# Mutating an antibody Fv against a plasmid stabilization protein

## The starting design

The starting design was an antibody Fv, with a heavy chain (HC) and a light chain (LC), modelled against a plasmid stabilization protein from the Microgenomates group, possibly a single domain of it.

Target: MKRVLFHPRSLKFLKKISKSDSTRVLNHISQLENVRKHPNLDIKKLATAKKTYRLRVGTIRVIFEMGENSNIIYIHDIDYRGNIY

Starting Fv: VH: EVQLQESGPSLVKPSQTLSLTCSVTGDSLTSLIRSWIRKFPGNKLEYMGYINLVEFTYYHPSLKSRISITRDTSKNQYYLQLNSVTTEDTATYYCARKSFDYWGQGTSVTVSS VL: DIVLTQSPATLSVTPGDSVSLSCRASQSIGNNLHWYQQKSHESPRLLIKYASTRESGIPSRFSGSGSGTDFTLSINSVETEDFGMYFCQQSLTDLITFGGGTKLEIK

Predicted structure:
């Protein structure tokens, strides 16, 4: 079972958006524990960084790191899609 | 390993407040969104609501006037408070994570004079 | 509210029979439908998520199908350990709802 660690800026973003969006993002993040069992997840590997992925939740993007040999998922950033690129 | 365990009284008098605790052991994804569910006599399940990691809550519309879900992250505990109970609140109460793949054992609560 | 209607309410069968349990949603929920088994004095057990994805450790005799509004849980060759309650649950909205259940009992 994997643990999730949040960068402080990601927690700040979750507090600033609507409760509906905050909960939807957190629910999708919780599903990263077993991606194979959650076919609705929109995940893409980022070519520019090692072990780094993007999860899309509506207009919100989650940048996270997940190592093959690690039971930790690190949430680097959460932001609207227009602010990342 | 993650485990969830409900605790609280098994008998509550009408008009009193039902208070339950969900204790979570292990540091896992289950702490992001904590849900309370109850099962009535007759096997009907009702989703009561949740609290998320940043303390936003959702409550079932029929319960919104008398339910409160809170947490204490230092104790890794989540709490259900249901005010002004009646015999219709007699049920088995479960805590679970929102994906419902991990459920507590359940605690049976009877509301009776 | 998204209402889930399960049928039949009770299904009486002999071990070895194959059965299908129905869940109908009051509006389209895509594949956001999940199936649970609950035996007496136990917590619910997740069987199938997202209409058709079997949870780890669930026997292959359980399968799910459907999308939109009509969903089916199939049990191929029922075993004595399979008797109990079966519930569907939708996760499309924050107001999560469960079906009324189907009791699978020995004939």

Numbering runs sequentially along each chain rather than by an antibody scheme, and residues without an HC or LC label belong to the target. All structures and outcomes were computed, and none was checked by experiment.

HC CDR-H1 lay across the target's N-terminal strand and a helix, from Arg3 and Phe6 to Leu26 and Glu33. CDR-H2 covered the stretch from Leu14 to Leu26, and HC Arg97 in CDR-H3 formed a salt bridge with Glu33. The LC met Gln31 and the region from Lys37 to Asn40. Each step was compared with the parent, the best design up to that point.

## Step 1: HC valine 54 to glutamine, HC tyrosine 102 to phenylalanine, LC lysine 49 to tyrosine

Think of this trio as a predicted downgrade to binding. HC Val54 had packed against Leu14 and Lys15, framework residue LC Lys49 had rested on Lys37, and HC Tyr102 had no lasting contact. The variant could not be placed reliably. Polar glutamine may have suited Leu14 poorly, but no mutation was isolated, and none was kept.

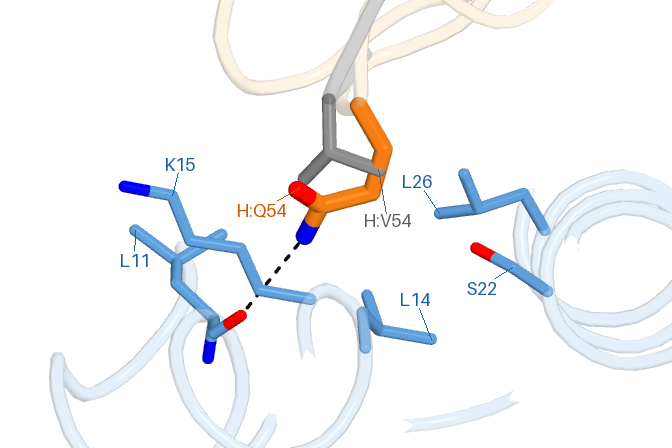
HC valine 54 to glutamine near Leu14 and Lys15, with the old side chain gray, the new one orange and target residues blue. In every panel, a dashed line is a polar contact in that particular model; only those that persist from model to model count as bonds in the text.

## Step 2: HC leucine 32 to phenylalanine

Phenylalanine here — predicted call: worse. HC Leu32, in CDR-H1, had nestled against Phe6, Ile29 and Ser30, whereas the variant found no convincing binding position. A rigid ring was probably too bulky for this largely hydrophobic patch. Leucine stayed.

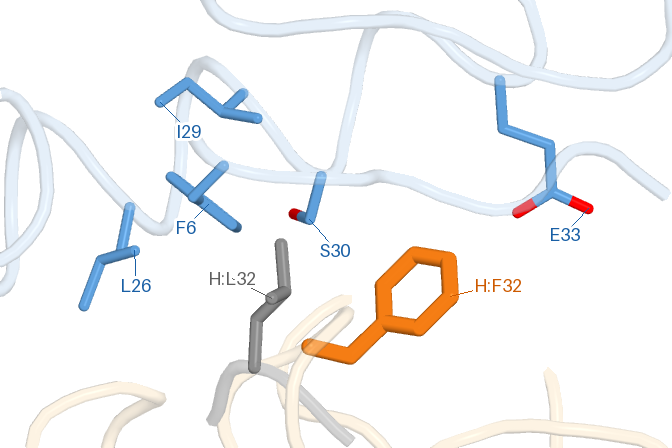
HC leucine 32 to phenylalanine near Phe6, Ile29 and Ser30, with the variant laid onto the parent's pose.

## Step 3: HC phenylalanine 56 to histidine

The histidine variant was predicted to bind more tightly than the parent, and replaced it. HC Phe56, in CDR-H2, had lain against Lys15, Lys19 and Ser22. Histidine preserved the lysine packing and hydrogen-bonded to Ser22. A ring with polar nitrogens apparently suited a site offering both lysine methylenes and a hydroxyl.

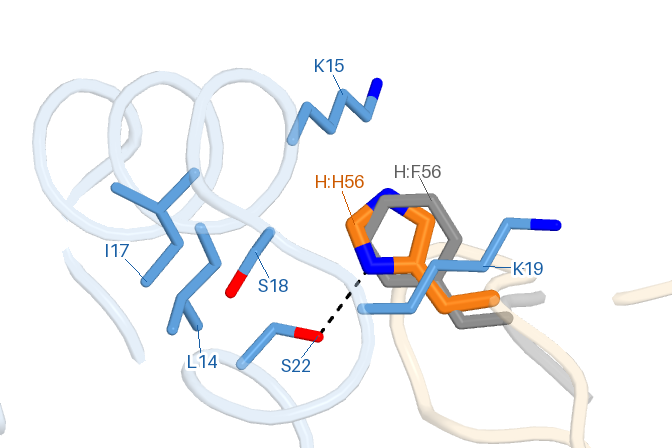
HC phenylalanine 56 to histidine beside Lys15, Lys19 and Ser22.

## Step 4: HC lysine 98 to tyrosine

Think of this mutation as an upgrade to predicted binding. HC Lys98, in CDR-H3, had touched Thr23, and tyrosine extended that contact to Asn27, one helical turn along. LC Asp94 also gained a hydrogen bond to Ser20. The broad ring likely covered the helix better than flexible lysine, and was carried forward.

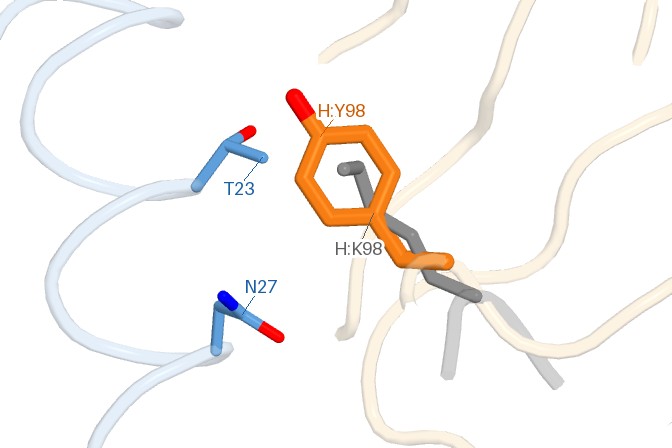
HC lysine 98 to tyrosine beside Thr23 and Asn27.

## Step 5: HC asparagine 52 to serine

Serine here — predicted call: far worse. HC Asn52, in CDR-H2, had hydrogen-bonded to Ser22 and Thr23 while leaning on Leu26. With serine, no dependable complex emerged. Its short side chain probably could not bridge the hydroxyls as the amide had, so asparagine was retained.

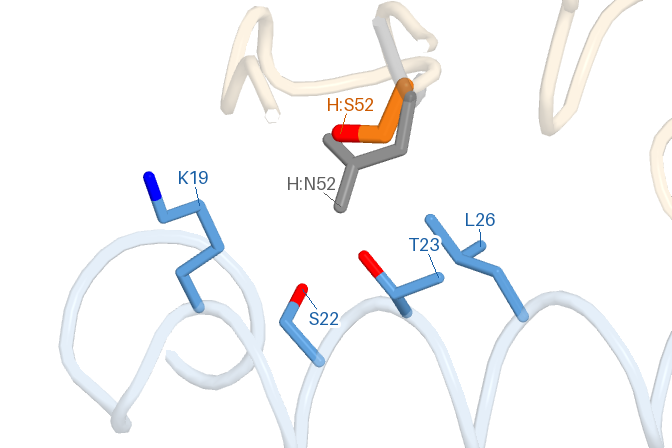
HC asparagine 52 to serine near Ser22, Thr23 and Leu26.

## Step 6: HC leucine 32 to isoleucine

The isoleucine variant was expected to bind less tightly than the parent, and was dropped. In this parent, HC Leu32 contacted Phe6 and Ser30, while isoleucine met Leu26 instead. Branching nearer the backbone presumably redirected the same bulk. Together with step 2, this suggested that shape mattered here beyond hydrophobicity.

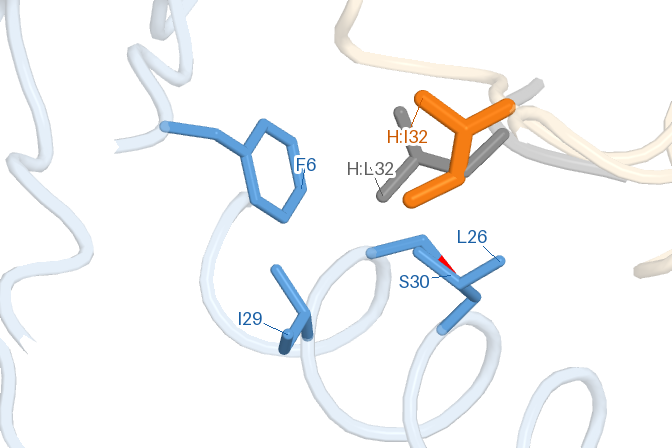
HC leucine 32 to isoleucine among Phe6, Leu26, Ile29 and Ser30.

## Step 7: HC leucine 29 to glutamine, HC leucine 53 to isoleucine, HC tyrosine 58 to phenylalanine

Think of this combination as a predicted upgrade to binding. HC Leu29 had packed against Lys2, Val4 and Glu33, whereas glutamine lay against Met1. HC Ile53 preserved leucine's contacts with Phe6 and Leu26, and HC position 58 only grazed Lys19 with either ring. Glutamine may have suited its charged surroundings, but the contacts did not clearly explain the gain. All three entered the parent, with no individual credit.

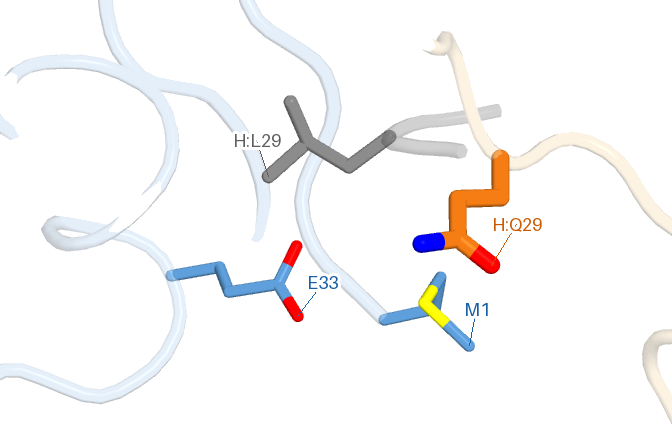
HC leucine 29 to glutamine near Met1 and Glu33, with the old binder laid onto the new pose.

## Step 8: HC glutamine 29, valine 54 and histidine 56, each to tyrosine

The triple tyrosine — predicted call: far worse. HC Gln29 had touched Met1, and HC Val54 had touched Leu14 and Lys15. HC His56 had packed along Lys15 and Lys19, hydrogen-bonding to Ser22 and the Lys15 backbone. The variant's placement was uncertain. Large rings may have crowded the interface, though no single one could be blamed, and the set was discarded.

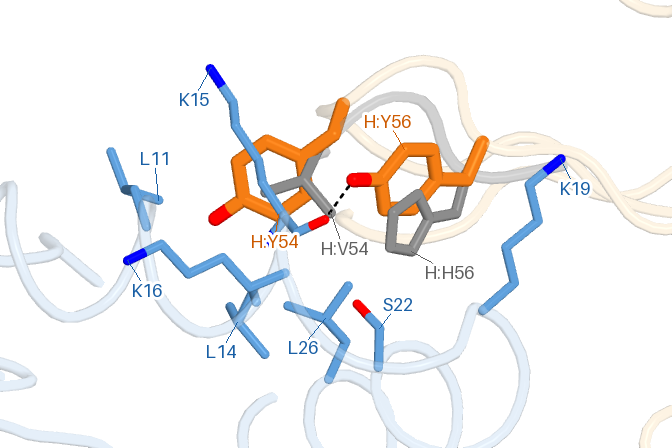
HC histidine 56 and valine 54, each to tyrosine, near Leu14, Lys15, Lys19 and Ser22.

## Step 9: LC isoleucine 96 to leucine

The leucine variant was expected to bind about as well as the parent, which stood. Neither side chain at this CDR-L3 position engaged the target consistently. Elsewhere, HC Phe58 settled against Lys19, LC Lys49 replaced LC Ser56 against Lys37, and LC Tyr50 hydrogen-bonded to Gln31, all without evident benefit.

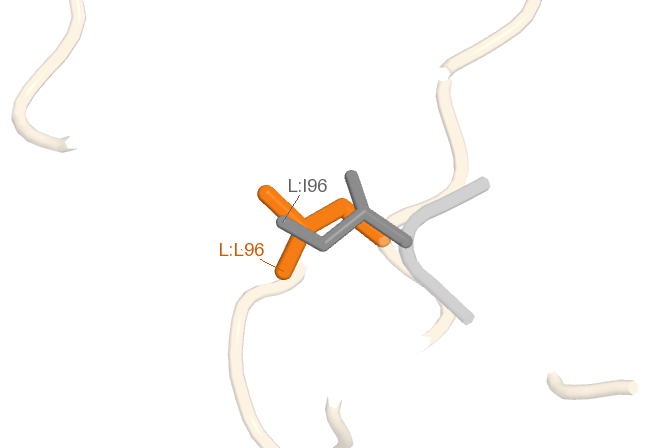
LC isoleucine 96 to leucine, with no target residue close enough to draw.

## Step 10: HC threonine 57 to isoleucine

Think of this mutation as neutral for predicted binding. Both side chains at this CDR-H2 position merely brushed Lys19, so extra hydrophobic bulk probably had little to bury. Contacts appeared between HC Gln29 and Arg3, HC Thr30 and Glu33, and HC Phe58 and Lys19, but the parent was unchanged.

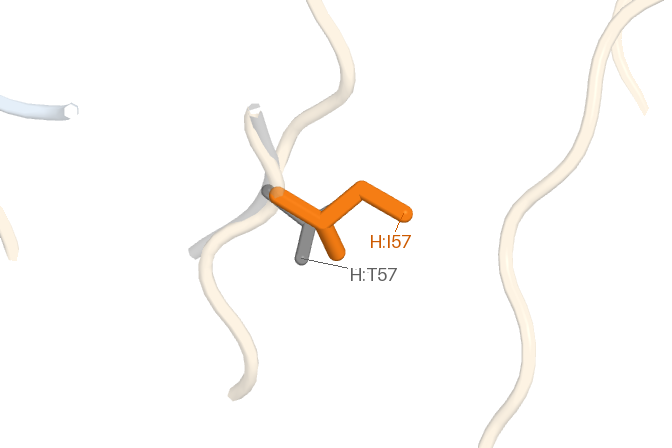
HC threonine 57 to isoleucine, with no target residue close enough to draw.

## Step 11: HC asparagine 52 to aspartate, HC histidine 56 to asparagine, HC arginine 97 to glutamate

This trio — predicted call: far worse. HC Asn52 had hydrogen-bonded to Ser22 and Thr23, HC His56 to Ser22 and the Lys15 backbone, and HC Arg97 had paired with Glu33. No trustworthy pose remained, and the variant was set aside. Glutamate would likely repel Glu33, aspartate lacks the amide donor, and asparagine offers less packing surface than histidine. Any of these could have contributed.

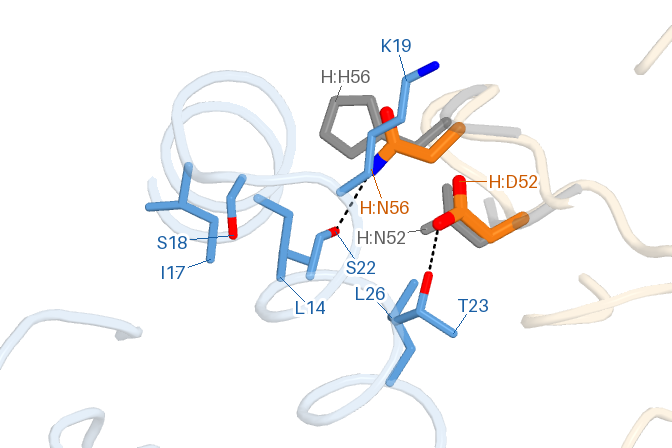
HC histidine 56 to asparagine and asparagine 52 to aspartate near Lys19, Ser22, Thr23 and Leu26.

## Step 12: HC threonine 30 to serine

The serine variant was predicted to bind about as well as the parent, and was not adopted. Neither residue at this CDR-H1 position held a persistent target contact, so removing the methyl group apparently cost little.

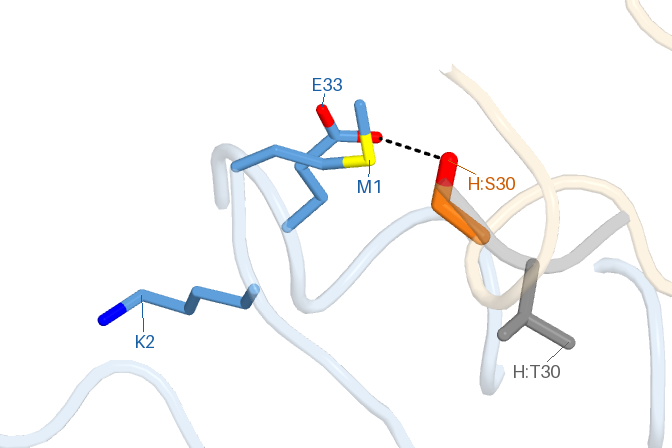
HC threonine 30 to serine near Met1, Lys2 and Glu33.

## Step 13: HC histidine 56 to lysine

Think of lysine here as a downgrade to predicted binding. It kept histidine's packing on Lys15 and Lys19 and its bond to the Lys15 backbone, but traded the Ser22 hydrogen bond for one to the Ile17 backbone. HC Gln29 also reached Arg3. Losing Ser22 and placing a positive charge between lysines plausibly outweighed those additions. Histidine stayed.

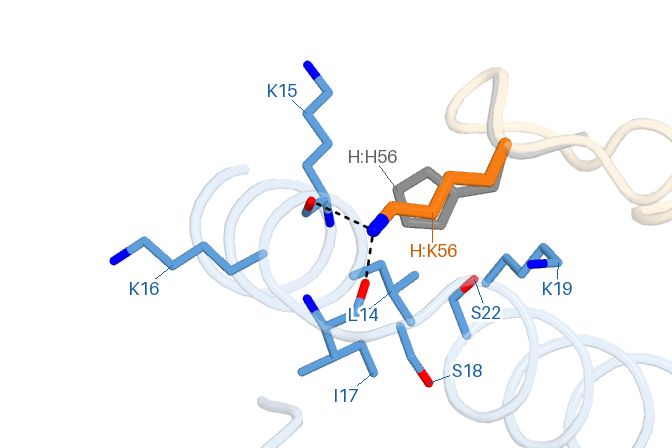
HC histidine 56 to lysine near Lys15, Ile17, Lys19 and Ser22.

## Step 14: HC tyrosine 50 to histidine

Histidine here — predicted call: better, making this the parent. Both rings at this CDR-H2 position packed against Thr23 and hydrogen-bonded to it. Elsewhere, HC Thr30 met Lys2, LC Lys49 took over from LC Ser56 at Lys37, and LC Tyr50 bonded to Gln31. The smaller ring may have eased the fit, but the same LC shifts had accompanied neutral step 9, so the contacts left the gain largely unexplained.

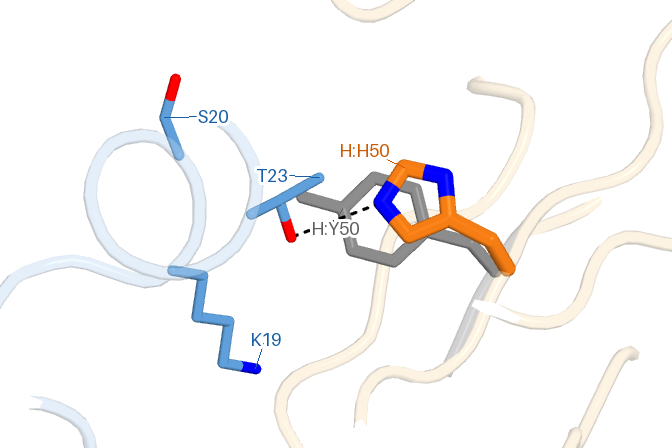
HC tyrosine 50 to histidine near Lys19, Ser20 and Thr23.

## Step 15: HC threonine 57 to valine

The valine variant was expected to bind about as well as the parent, and was not kept. Like threonine, valine scarcely reached Lys19, while HC Thr30 picked up a contact with Met1. As in step 10, the hydroxyl at HC position 57 seemed dispensable.

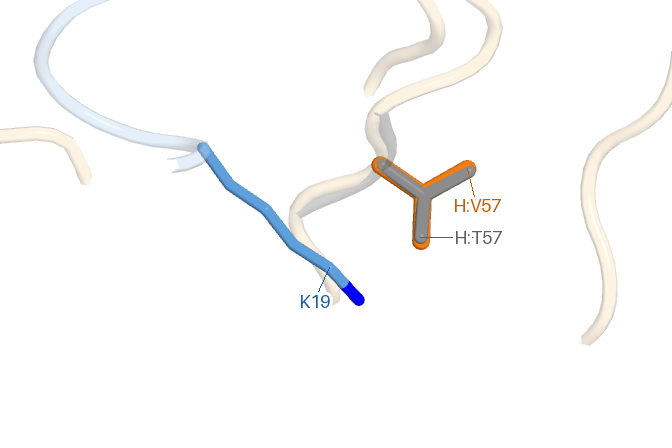
HC threonine 57 to valine near Lys19.

## Step 16: HC threonine 30 to valine

Think of this mutation as neutral for predicted binding. In this parent, HC Thr30 packed against Lys2 and Arg3 and hydrogen-bonded to Glu33. Valine gave up those contacts and only skimmed Val4, while LC Lys49 gained a hydrogen bond to the Lys37 backbone. Threonine stayed, though its contacts were apparently minor or offset.

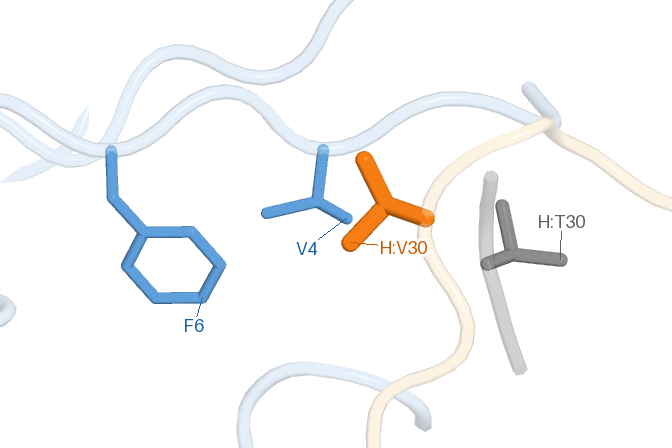
HC threonine 30 to valine near Val4 and Phe6, with the old binder laid onto the new pose.

## The final design

The best design came from step 14. It had a confidently modelled interface and was predicted to bind far better than the start. It carried HC Gln29, His50, Ile53, His56, Phe58 and Tyr98, with the LC unchanged.

Final Fv: VH: EVQLQESGPSLVKPSQTLSLTCSVTGDSQTSLIRSWIRKFPGNKLEYMGHINIVEHTFYHPSLKSRISITRDTSKNQYYLQLNSVTTEDTATYYCARYSFDYWGQGTSVTVSS VL: DIVLTQSPATLSVTPGDSVSLSCRASQSIGNNLHWYQQKSHESPRLLIKYASTRESGIPSRFSGSGSGTDFTLSINSVETEDFGMYFCQQSLTDLITFGGGTKLEIK

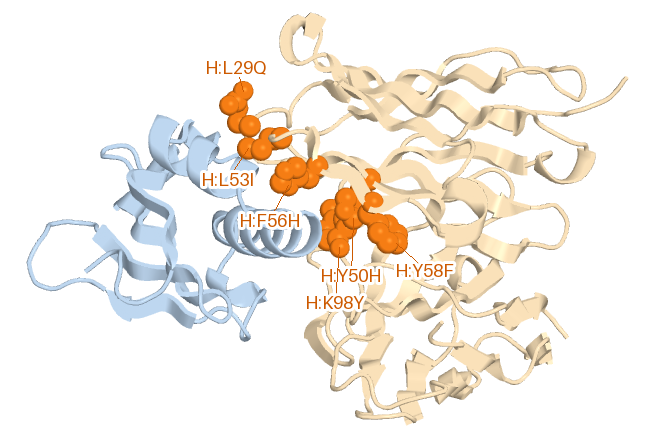
The whole final complex, with the target pale blue, the binder pale orange and side chains that differ from the start as orange spheres.

## What this target wants

The predictions favored compact polar partners for Ser22 and Thr23: an amide at HC 52 and histidines at HC 50 and 56, the latter also lying along Lys15 and Lys19. They preferred tyrosine over lysine at HC 98, covering Thr23 and Asn27.

On the hydrophobic patch of Phe6, Leu26 and Ile29, they favored leucine at HC 32, flanked by isoleucines at HC 33 and 53. The best model also kept HC Val54 against Leu14, HC Arg97 paired with Glu33, HC Gln29 backbone-bonded to Val4, and LC contacts at Ser20, Gln31 and Lys37, though none of these was tested alone.

The predictions argued against phenylalanine or isoleucine at HC 32, serine at HC 52 and lysine at HC 56. Tyrosines at HC 29, 54 and 56 and charge reversal at HC 97 were disfavored only in combinations. Conservative mutations at HC 30, HC 57 and LC 96 made little predicted difference.